The target was a DUF4166 domain-containing protein from Pseudomonadota.

Target sequence: MDNVFAKIIGSDYALLSAPVREFHEVQNAVYEGFAVVKGSNNPISRIVRRIFSFPVPAKNTSVSILITRTPELDQWSRDFGGRKFSSSFSQNNVGKVLSESFGPFYFYFSLTVSDSRLNWNFERWSLGVLPLPKFLGPKIKSWEGEGENGGYRFFSEAHFPVLGQLIYYDGTVFKKTT

Starting minibinder sequence: EDEPSDDDRRRRERDQELAAMAIFLIMLFRHVLGKGNDEDADELEELLRELIEEIPDPELRERVLRALDRARRR

This is the structural model for those sequences.
């Protein structure tokens, strides 16, 4: 399948584990499962998570991911225990990077494959069109891989200076059968 | 005139980090105000004022506080 992620990854796409490839090849699907969610407990971190609808820390959070995909556009609707956020991914003119937005902020990632996992590498961030200094931005670790019982596993962690850990989730989901 | 000590440099760097994060949160505050979510805006403003008071450099603290006041008005 020729899709946004496969185009960005290129020939290394074949090195991904099967659950990761399947997740990126479905056109319309719902995935369901659970995640461990963590995060700093200070009041600023909590309100920022609420404003951005980031997951709430909990040992066993329900997860639902709705995928809608065309060759030019991937749309993911994520729901972590009632905290909902959506992403649209398309190939853009500045090269092979992905972007996500939260409020007025944009975060940009490159993709690499290692150990059969898809790594999301944080490159830069901006306020609207205004570039922001990377050293003030989050330190991010994010990847997709194979989970237990052949599930699609996802991991994401983000630490901001002063604010602490705003994002931590580690979960596994399976395609919902109909 | 002389190079600052390691302790002075670390304080300055922490001051700058606090101020930068306060500015980031002020931009978020303006966004929340623009969307009309008054409860989140009020809570974030309160927390911002507490964070700004933690900036040890009084001139930097005052500049950041003025930025918050400007964001509150428009």
């Amino acid at each position: 399948m020729d899709n946004v992620f496969a185009k960005i990854i290129g020939s290394d796409y074949a090195l991904l584990s099967a659950p990761v490839r399947e997740f990126h090849e479905v056109q319309n699907a719902v995935y369901e499962g659970f995640a461990v969610v963590k995060g700093s407990n200070n009041p600023i971190s909590r309100i920022v998570r609420r404003i951005f609808s980031f997951p709430v820390p909990a040992k066993n959070t329900s997860v639902s991911i709705l995928i809608t995909r065309t060759p030019e556009l991937d749309q993911w609707s994520r729901d972590f225990g009632g905290r909902k956020f959506s992403s649209s991914f398309s190939q853009n003119n500045v090269g092979k990077v992905l972007s996500e937005s939260f409020g007025p902020f944009y975060f940009y990632f490159s993709l690499t494959v290692s150990d059969s996992r898809l790594n999301w590498n944080f490159e830069r961030w901006s306020l609207g069109v205004l570039p922001l200094p990377k050293f003030l931005g989050p330190k991010i670790k994010s990847w997709e891989g194979e989970g237990e019982n052949g599930g699609y596993r996802f991991f994401s962690e983000a630490h901001f200076p002063v604010l602490g850990q705003l994002i931590y989730y580690d979960g596994t989901v399976f395609k919902k059968t109909t | 005139e002389d190079e600052p000590s390691d302790d002075d440099r670390r304080r300055r760097e922490r001051d700058q980090e606090l101020a930068a994060m306060a500015i980031f949160l002020i931009m978020l505050f303006r966004h929340v105000l623009g969307k009309g979510n008054d409860e989140d805006a009020d809570e974030l403003e309160e927390l911002l004022r507490e964070l700004i008071e933690e900036i040890p450099d009084p001139e930097l603290r005052e500049r950041v506080l003025r930025a918050l006041d400007r964001a509150r008005r428009r």

All structures, and all gains, losses and neutral effects on binding, were computed rather than measured.

## Step 1: E17I

For E17I, the model expected binding to fall. In the binder's first helix, E17 only grazed the target loop residues P161 and V162. Isoleucine also reached target F135 and L136, but all its contacts were faint. Meanwhile, binder F24 lost contact with target L163, and binder L28 with target V48. The added hydrophobic surface apparently did not make up for looser packing further along the helix.

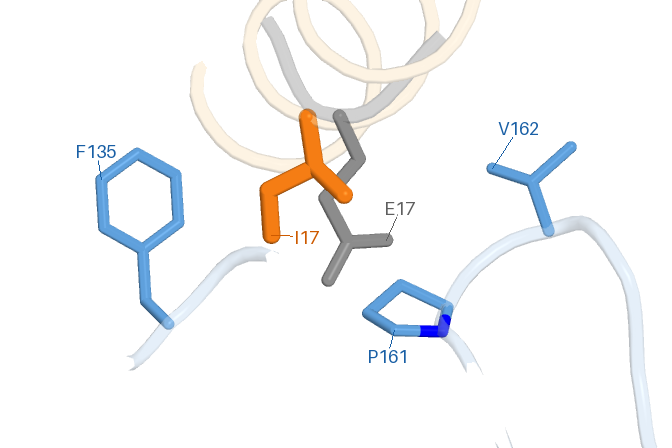
E17I beside target F135, P161 and V162, with the old side chain in gray, the new one in orange and target residues in blue. The close-ups each come from a single predicted structure, whose polar contacts are dashed; the text goes by what most predictions agree on, which may be fewer bonds.

## Step 2: E17Q

Bottom line on E17Q: much poorer predicted binding. Glutamine kept the length of glutamate but removed its charge. It brushed only target V162, and binder F24 again lost target L163. The charge may have mattered, but E17 had no salt bridge to the target, and these small contact changes did not explain so large a drop.

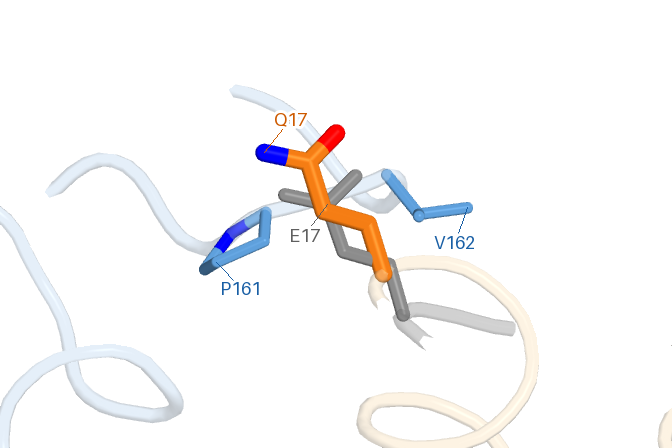
E17Q beside target P161 and V162.

## Step 3: L25M+L47Y

Following L25M+L47Y, the target was predicted to be bound far worse than by the running best. Binder L25, in the first helix, had rested against target I44 and L163. Binder L47, in the second, had covered target P43, I44 and I47. The variant could not be placed reliably, so its contacts were unknown. A flexible methionine or a bulky, partly polar tyrosine may have fitted this aliphatic surface poorly, but their effects could not be separated.

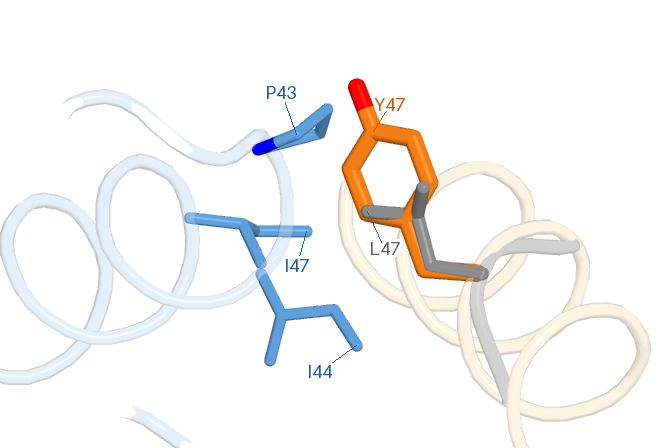
L47Y beside target P43, I44 and I47, with the variant laid onto the earlier design's pose.

## Step 4: L44A

For L44A, the model expected binding to fall sharply. Binder L44, in the second helix, had packed against target I47, and with alanine there the binding geometry became uncertain. Shortening the side chain probably removed hydrophobic packing that held this helix against the target, and may also have weakened the binder's own core.

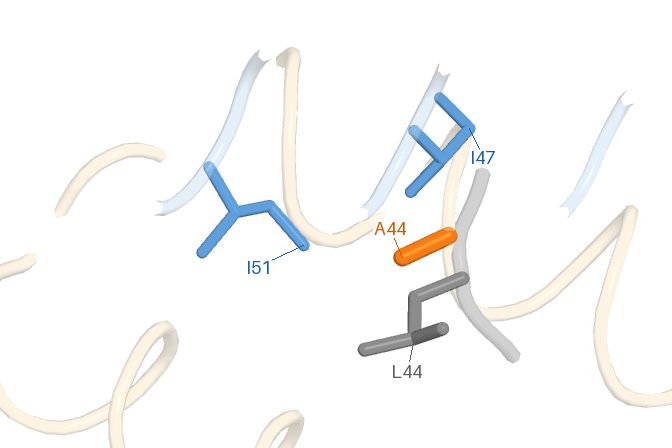
L44A beside target I47 and I51.

## Step 5: L25W+H31M

Bottom line on L25W+H31M: a large loss in predicted binding. Binder L25 had spanned target I44 and L163, while binder H31, further along the first helix, had lain against the target loop at G103 and P104. No dependable arrangement of the complex emerged. Tryptophan may have been too large for the leucine's space, or the loop may have needed a flat ring that methionine lacked.

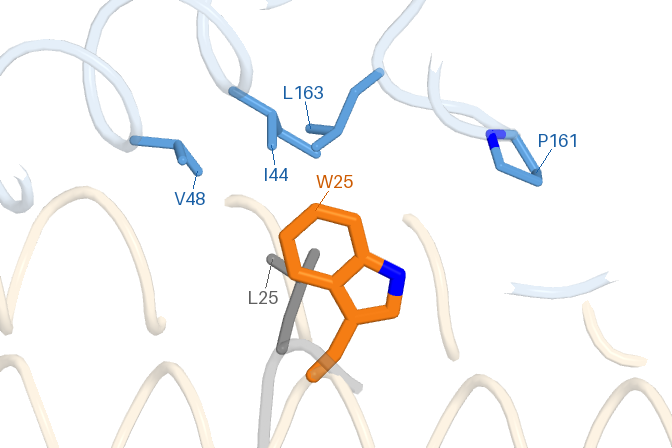
L25W beside target I44, V48, P161 and L163.

## Step 6: A20G

Following A20G, the target was predicted to be bound better than by the running best. Binder A20, in the first helix, had pressed against target L136, whereas glycine made only slight contact with it. Glycine usually destabilizes a helix, but removing the methyl group may have relieved crowding and let the helix settle more comfortably. A20G was carried forward into the new running best.

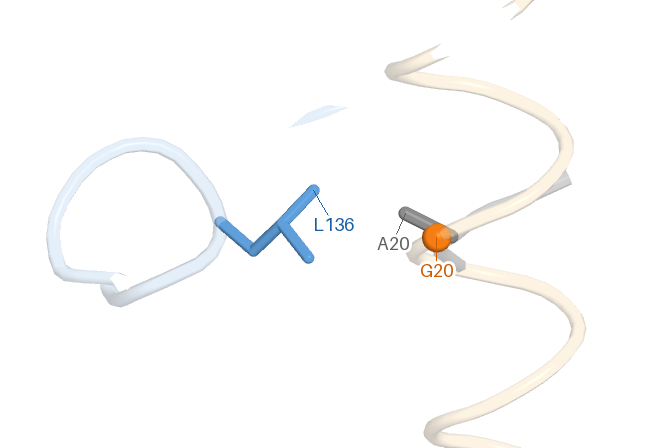
A20G beside target L136.

## Step 7: L25F+L47Q

For L25F+L47Q, the model expected binding to drop steeply. Both new side chains kept the old partners: F25 met target I44 and L163, and Q47 met target P43, I44 and I47. Binder L44 gained target I44, but in the first helix L18 lost target V162, and M21 and F24 both lost target L163. The larger ring may have pushed that helix off the target loop, and glutamine placed a polar amide on a nonpolar patch. Either could have caused the loss.

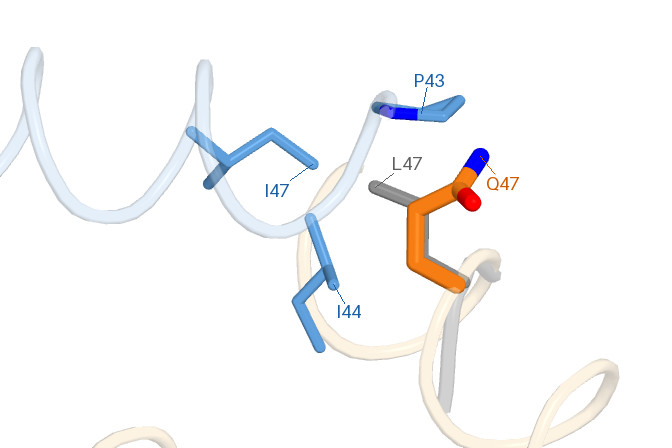
L47Q beside target P43, I44 and I47.

## Step 8: L25R+L47V

Bottom line on L25R+L47V: far poorer computed binding. The two binder leucines had flanked target I44, and without them the model found no convincing placement. Arginine brought a charge to a hydrophobic site, while valine was shorter than leucine and less suited to a helix. Both were plausible liabilities, though neither was tested alone.

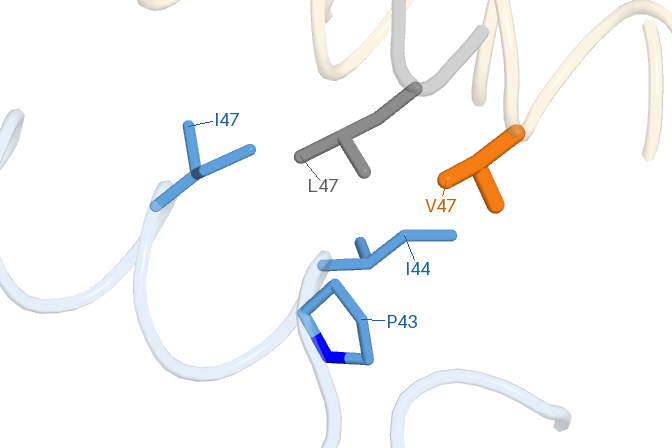
L47V beside target P43, I44 and I47.

## Step 9: E17A

Following E17A, the target was predicted to be bound much more weakly than by the running best. With G20 in place, binder E17 had packed against target P161 and V162, which alanine only skimmed. Lost reach may have contributed, but the equally long glutamine had also fared badly in step 2. Together, the results suggested that both the shape and the charge of glutamate were useful here.

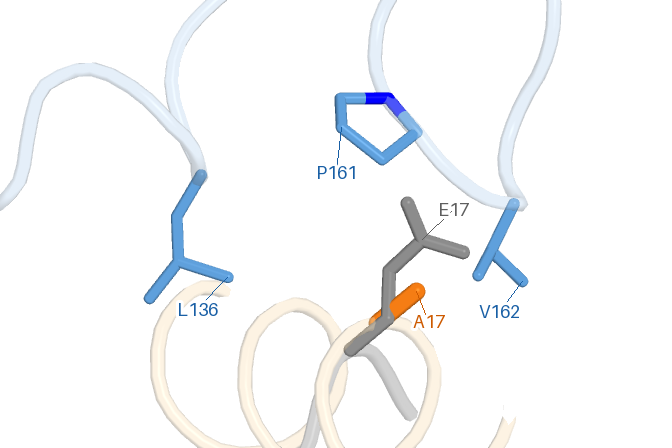
E17A beside target L136, P161 and V162.

## Step 10: E1P

For E1P, the model expected binding to hold. The residue lay in the loop at the binder's N terminus, and neither glutamate nor proline made lasting contact with the target. Removing a charge and stiffening the backbone probably mattered little outside the interface. The mutation was not kept.

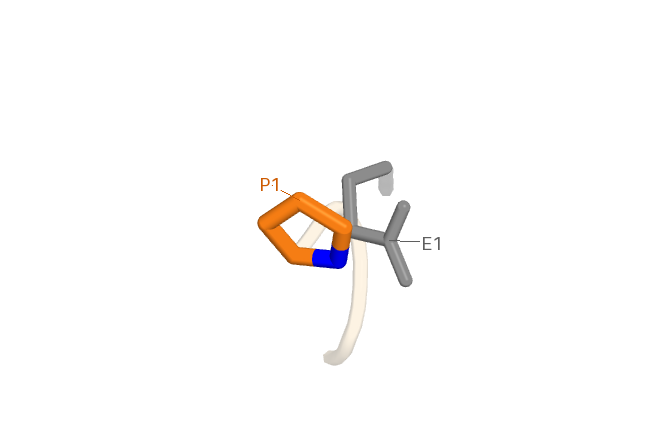
E1P, with the old binder laid onto the new pose and no target residue close enough to be drawn.

## Step 11: F24P+D40N

Bottom line on F24P+D40N: predicted binding was much poorer. Binder F24 had contacted target F105, W125 and L163, and proline kept only F105 and W125. In the second helix, binder D40 had formed a salt bridge with target R50 and touched target I51, whereas asparagine made no stable contact.

The binder also shifted. Its E13 and R14 moved onto target V162, and R14 onto L163 as well, while its L18 left V162 and its M21 left L136 and P161. Proline probably distorted the first helix and neutral asparagine could not replace the ion pair, but the share of each was unknown.

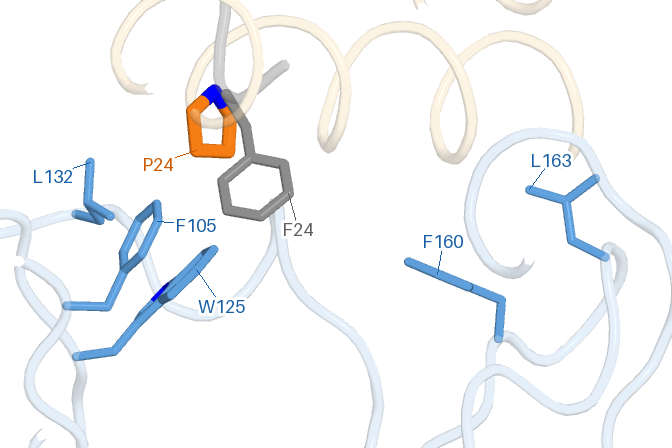
F24P beside target F105, W125, L132, F160 and L163.

## Step 12: R14H

Following R14H, the target was predicted to be bound about as well as by the running best. Binder R14, in the first helix, had only glanced off target V162, and the shorter histidine made no persistent contact. The arginine appeared to contribute little at this edge of the interface. R14H was not retained.

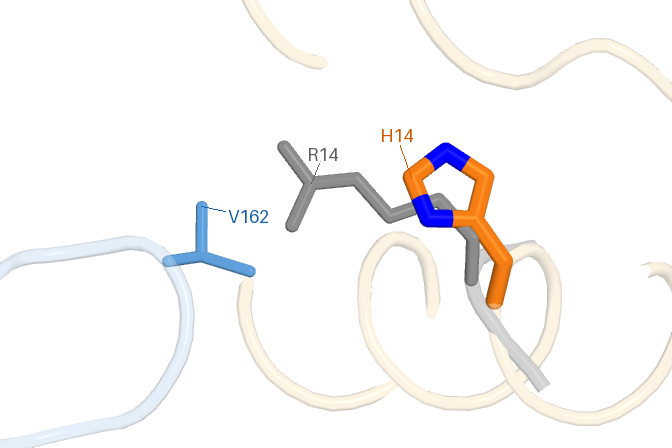
R14H beside target V162.

## Step 13: F24L+H31W

For F24L+H31W, the model expected binding to rise. Binder F24 had lain against target F105, W125 and L163. Leucine kept W125 but exchanged the others for L132 and L136. At binder position 31, tryptophan met target G103 and P104, as histidine had, while binder L28 lost target V48.

The branched leucine may have nested better among the target's leucines, and the broader indole ring may have covered more of the glycine and proline loop. Neither mutation could be credited alone. Both joined A20G in the running best.

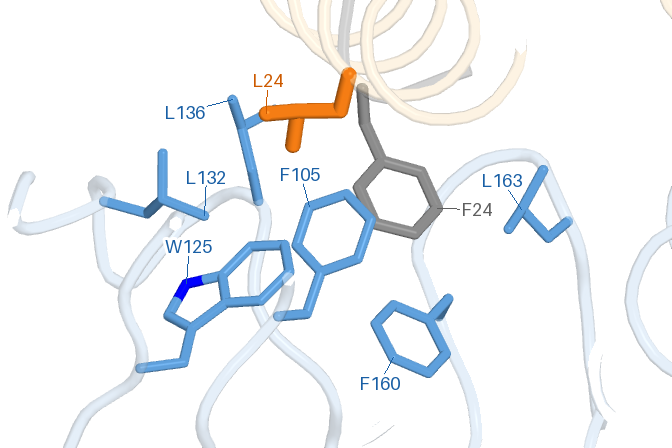
F24L beside target F105, W125, L132, L136, F160 and L163.

## Step 14: E17I+V32A

Bottom line on E17I+V32A: predicted binding was essentially unaffected. Binder position 17 traded target P161 for F135, and shortening binder V32, in the first helix, removed its contact with target I51. Elsewhere in the binder, W31 gained target I51, L28 gained V48 and D40 gained I47, while L18 lost V162 and L28 lost F105. The smaller alanine may have allowed repacking in which gains and losses balanced. The pair was not adopted.

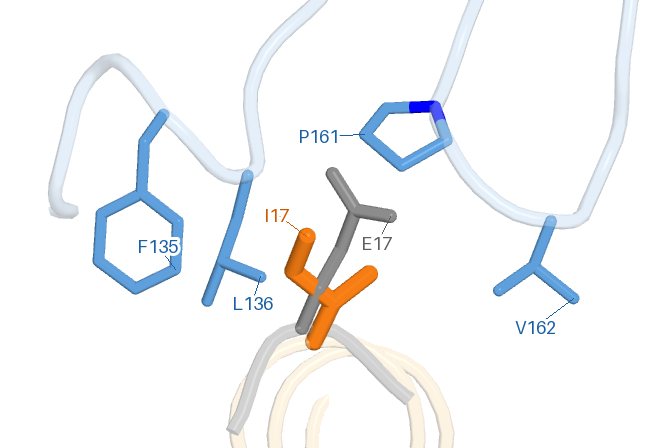
E17I beside target F135, L136, P161 and V162.

## Step 15: P4M

Following P4M, the target was predicted to be bound roughly as well as by the running best. Neither proline nor methionine at this position in the binder's N-terminal loop engaged the target consistently. The new hydrophobic side chain apparently had nothing to pack against, and it was not kept.

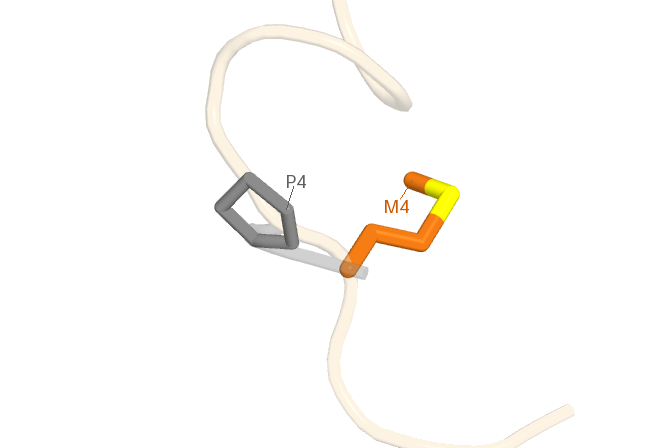
P4M, with the old binder laid onto the new pose and no target residue near enough to be shown.

## Step 16: G20M+W31I

For G20M+W31I, the model expected binding to fall a long way. Binder G20 had sat just within reach of target L136, and binder W31 had covered target G103 and P104. The variant's position on the target could not be established. Methionine added bulk where even alanine had been less favorable than glycine, and isoleucine removed the flat ring from the loop contact. Crowding, lost coverage or both may have been responsible.

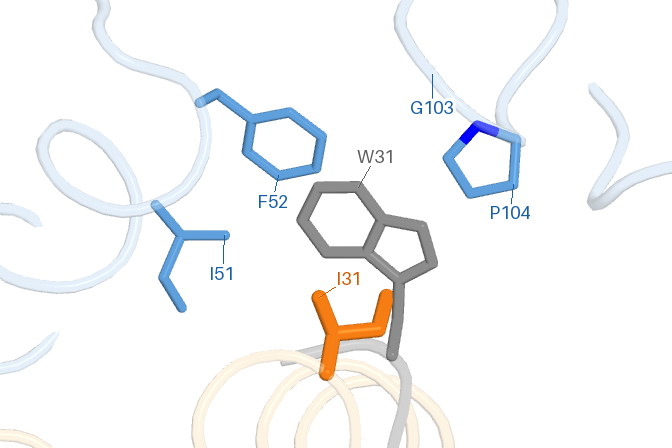
W31I beside target I51, F52, G103 and P104.

## Step 17: E17I

Bottom line on E17I alone in this background: far poorer predicted binding. Binder E17 had packed against target P161, and with isoleucine no trustworthy bound structure was obtained. The direction agreed with step 1. The neutral variant of step 14 differed from this one only by V32A, which therefore appeared to offset E17I, although the contacts did not establish how.

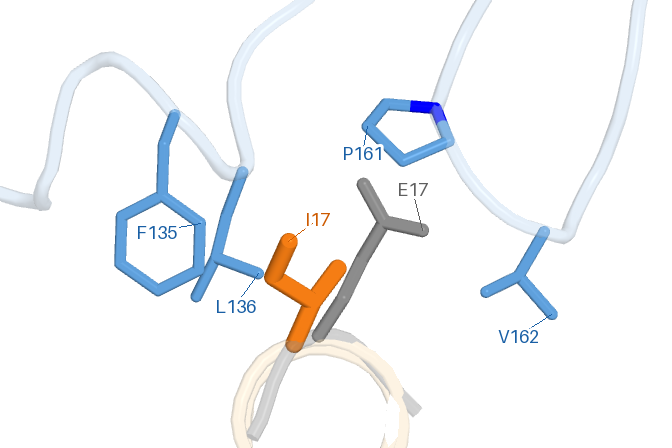
E17I beside target F135, L136, P161 and V162, with the variant laid onto the earlier design's pose.

## The final design

The best design overall carried A20G+F24L+H31W. It was predicted to bind far better than the starting design, and its interface was modelled with confidence.

Final sequence: EDEPSDDDRRRRERDQELAGMAILLIMLFRWVLGKGNDEDADELEELLRELIEEIPDPELRERVLRALDRARRR

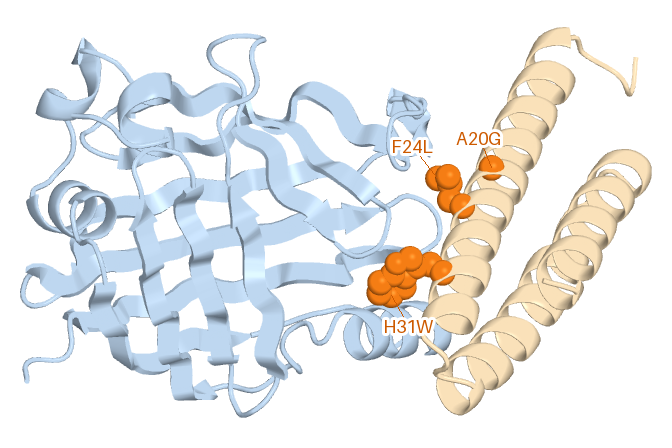
The whole final complex, with the target in pale blue, the binder in pale orange and side chains that differ from the start as orange spheres.

## What the target wants from a binder

The predictions favored two helices presenting mainly hydrophobic side chains. In the binder's first helix, M21 spanned target L136 and F160 through L163, L18 met V162, M27 met L127, and L28 met I51, F52 and F105. These positions were never varied, so their importance was inferred from contacts alone. Beside target L136, binder position 20 did best as glycine. Leucine at 24, against target W125, L132 and L136, was favored in combination with tryptophan at 31, over target G103 and P104. Position 17 preferred glutamate to isoleucine, glutamine or alanine as single mutations, although isoleucine was tolerated alongside V32A.

The predictions also favored keeping binder leucines 25, 44 and 47 against the target helix bearing P43, I44 and I47, where binder L51 added further packing. L44 proved sensitive on its own, and every paired change involving L25 or L47 was strongly disfavored. Beside this hydrophobic patch, the acidic binder residues D40 and E43 paired with target R50.

The changes to avoid, as modelled, were shortening binder L44, adding bulk at 20, placing large or polar side chains at 25 and 47, putting proline within the first helix, neutralizing D40 and removing the ring at 31. Most of these were tested only in pairs, so the individual cautions remained tentative. The mutations at peripheral binder positions 1, 4 and 14 offered no predicted gain.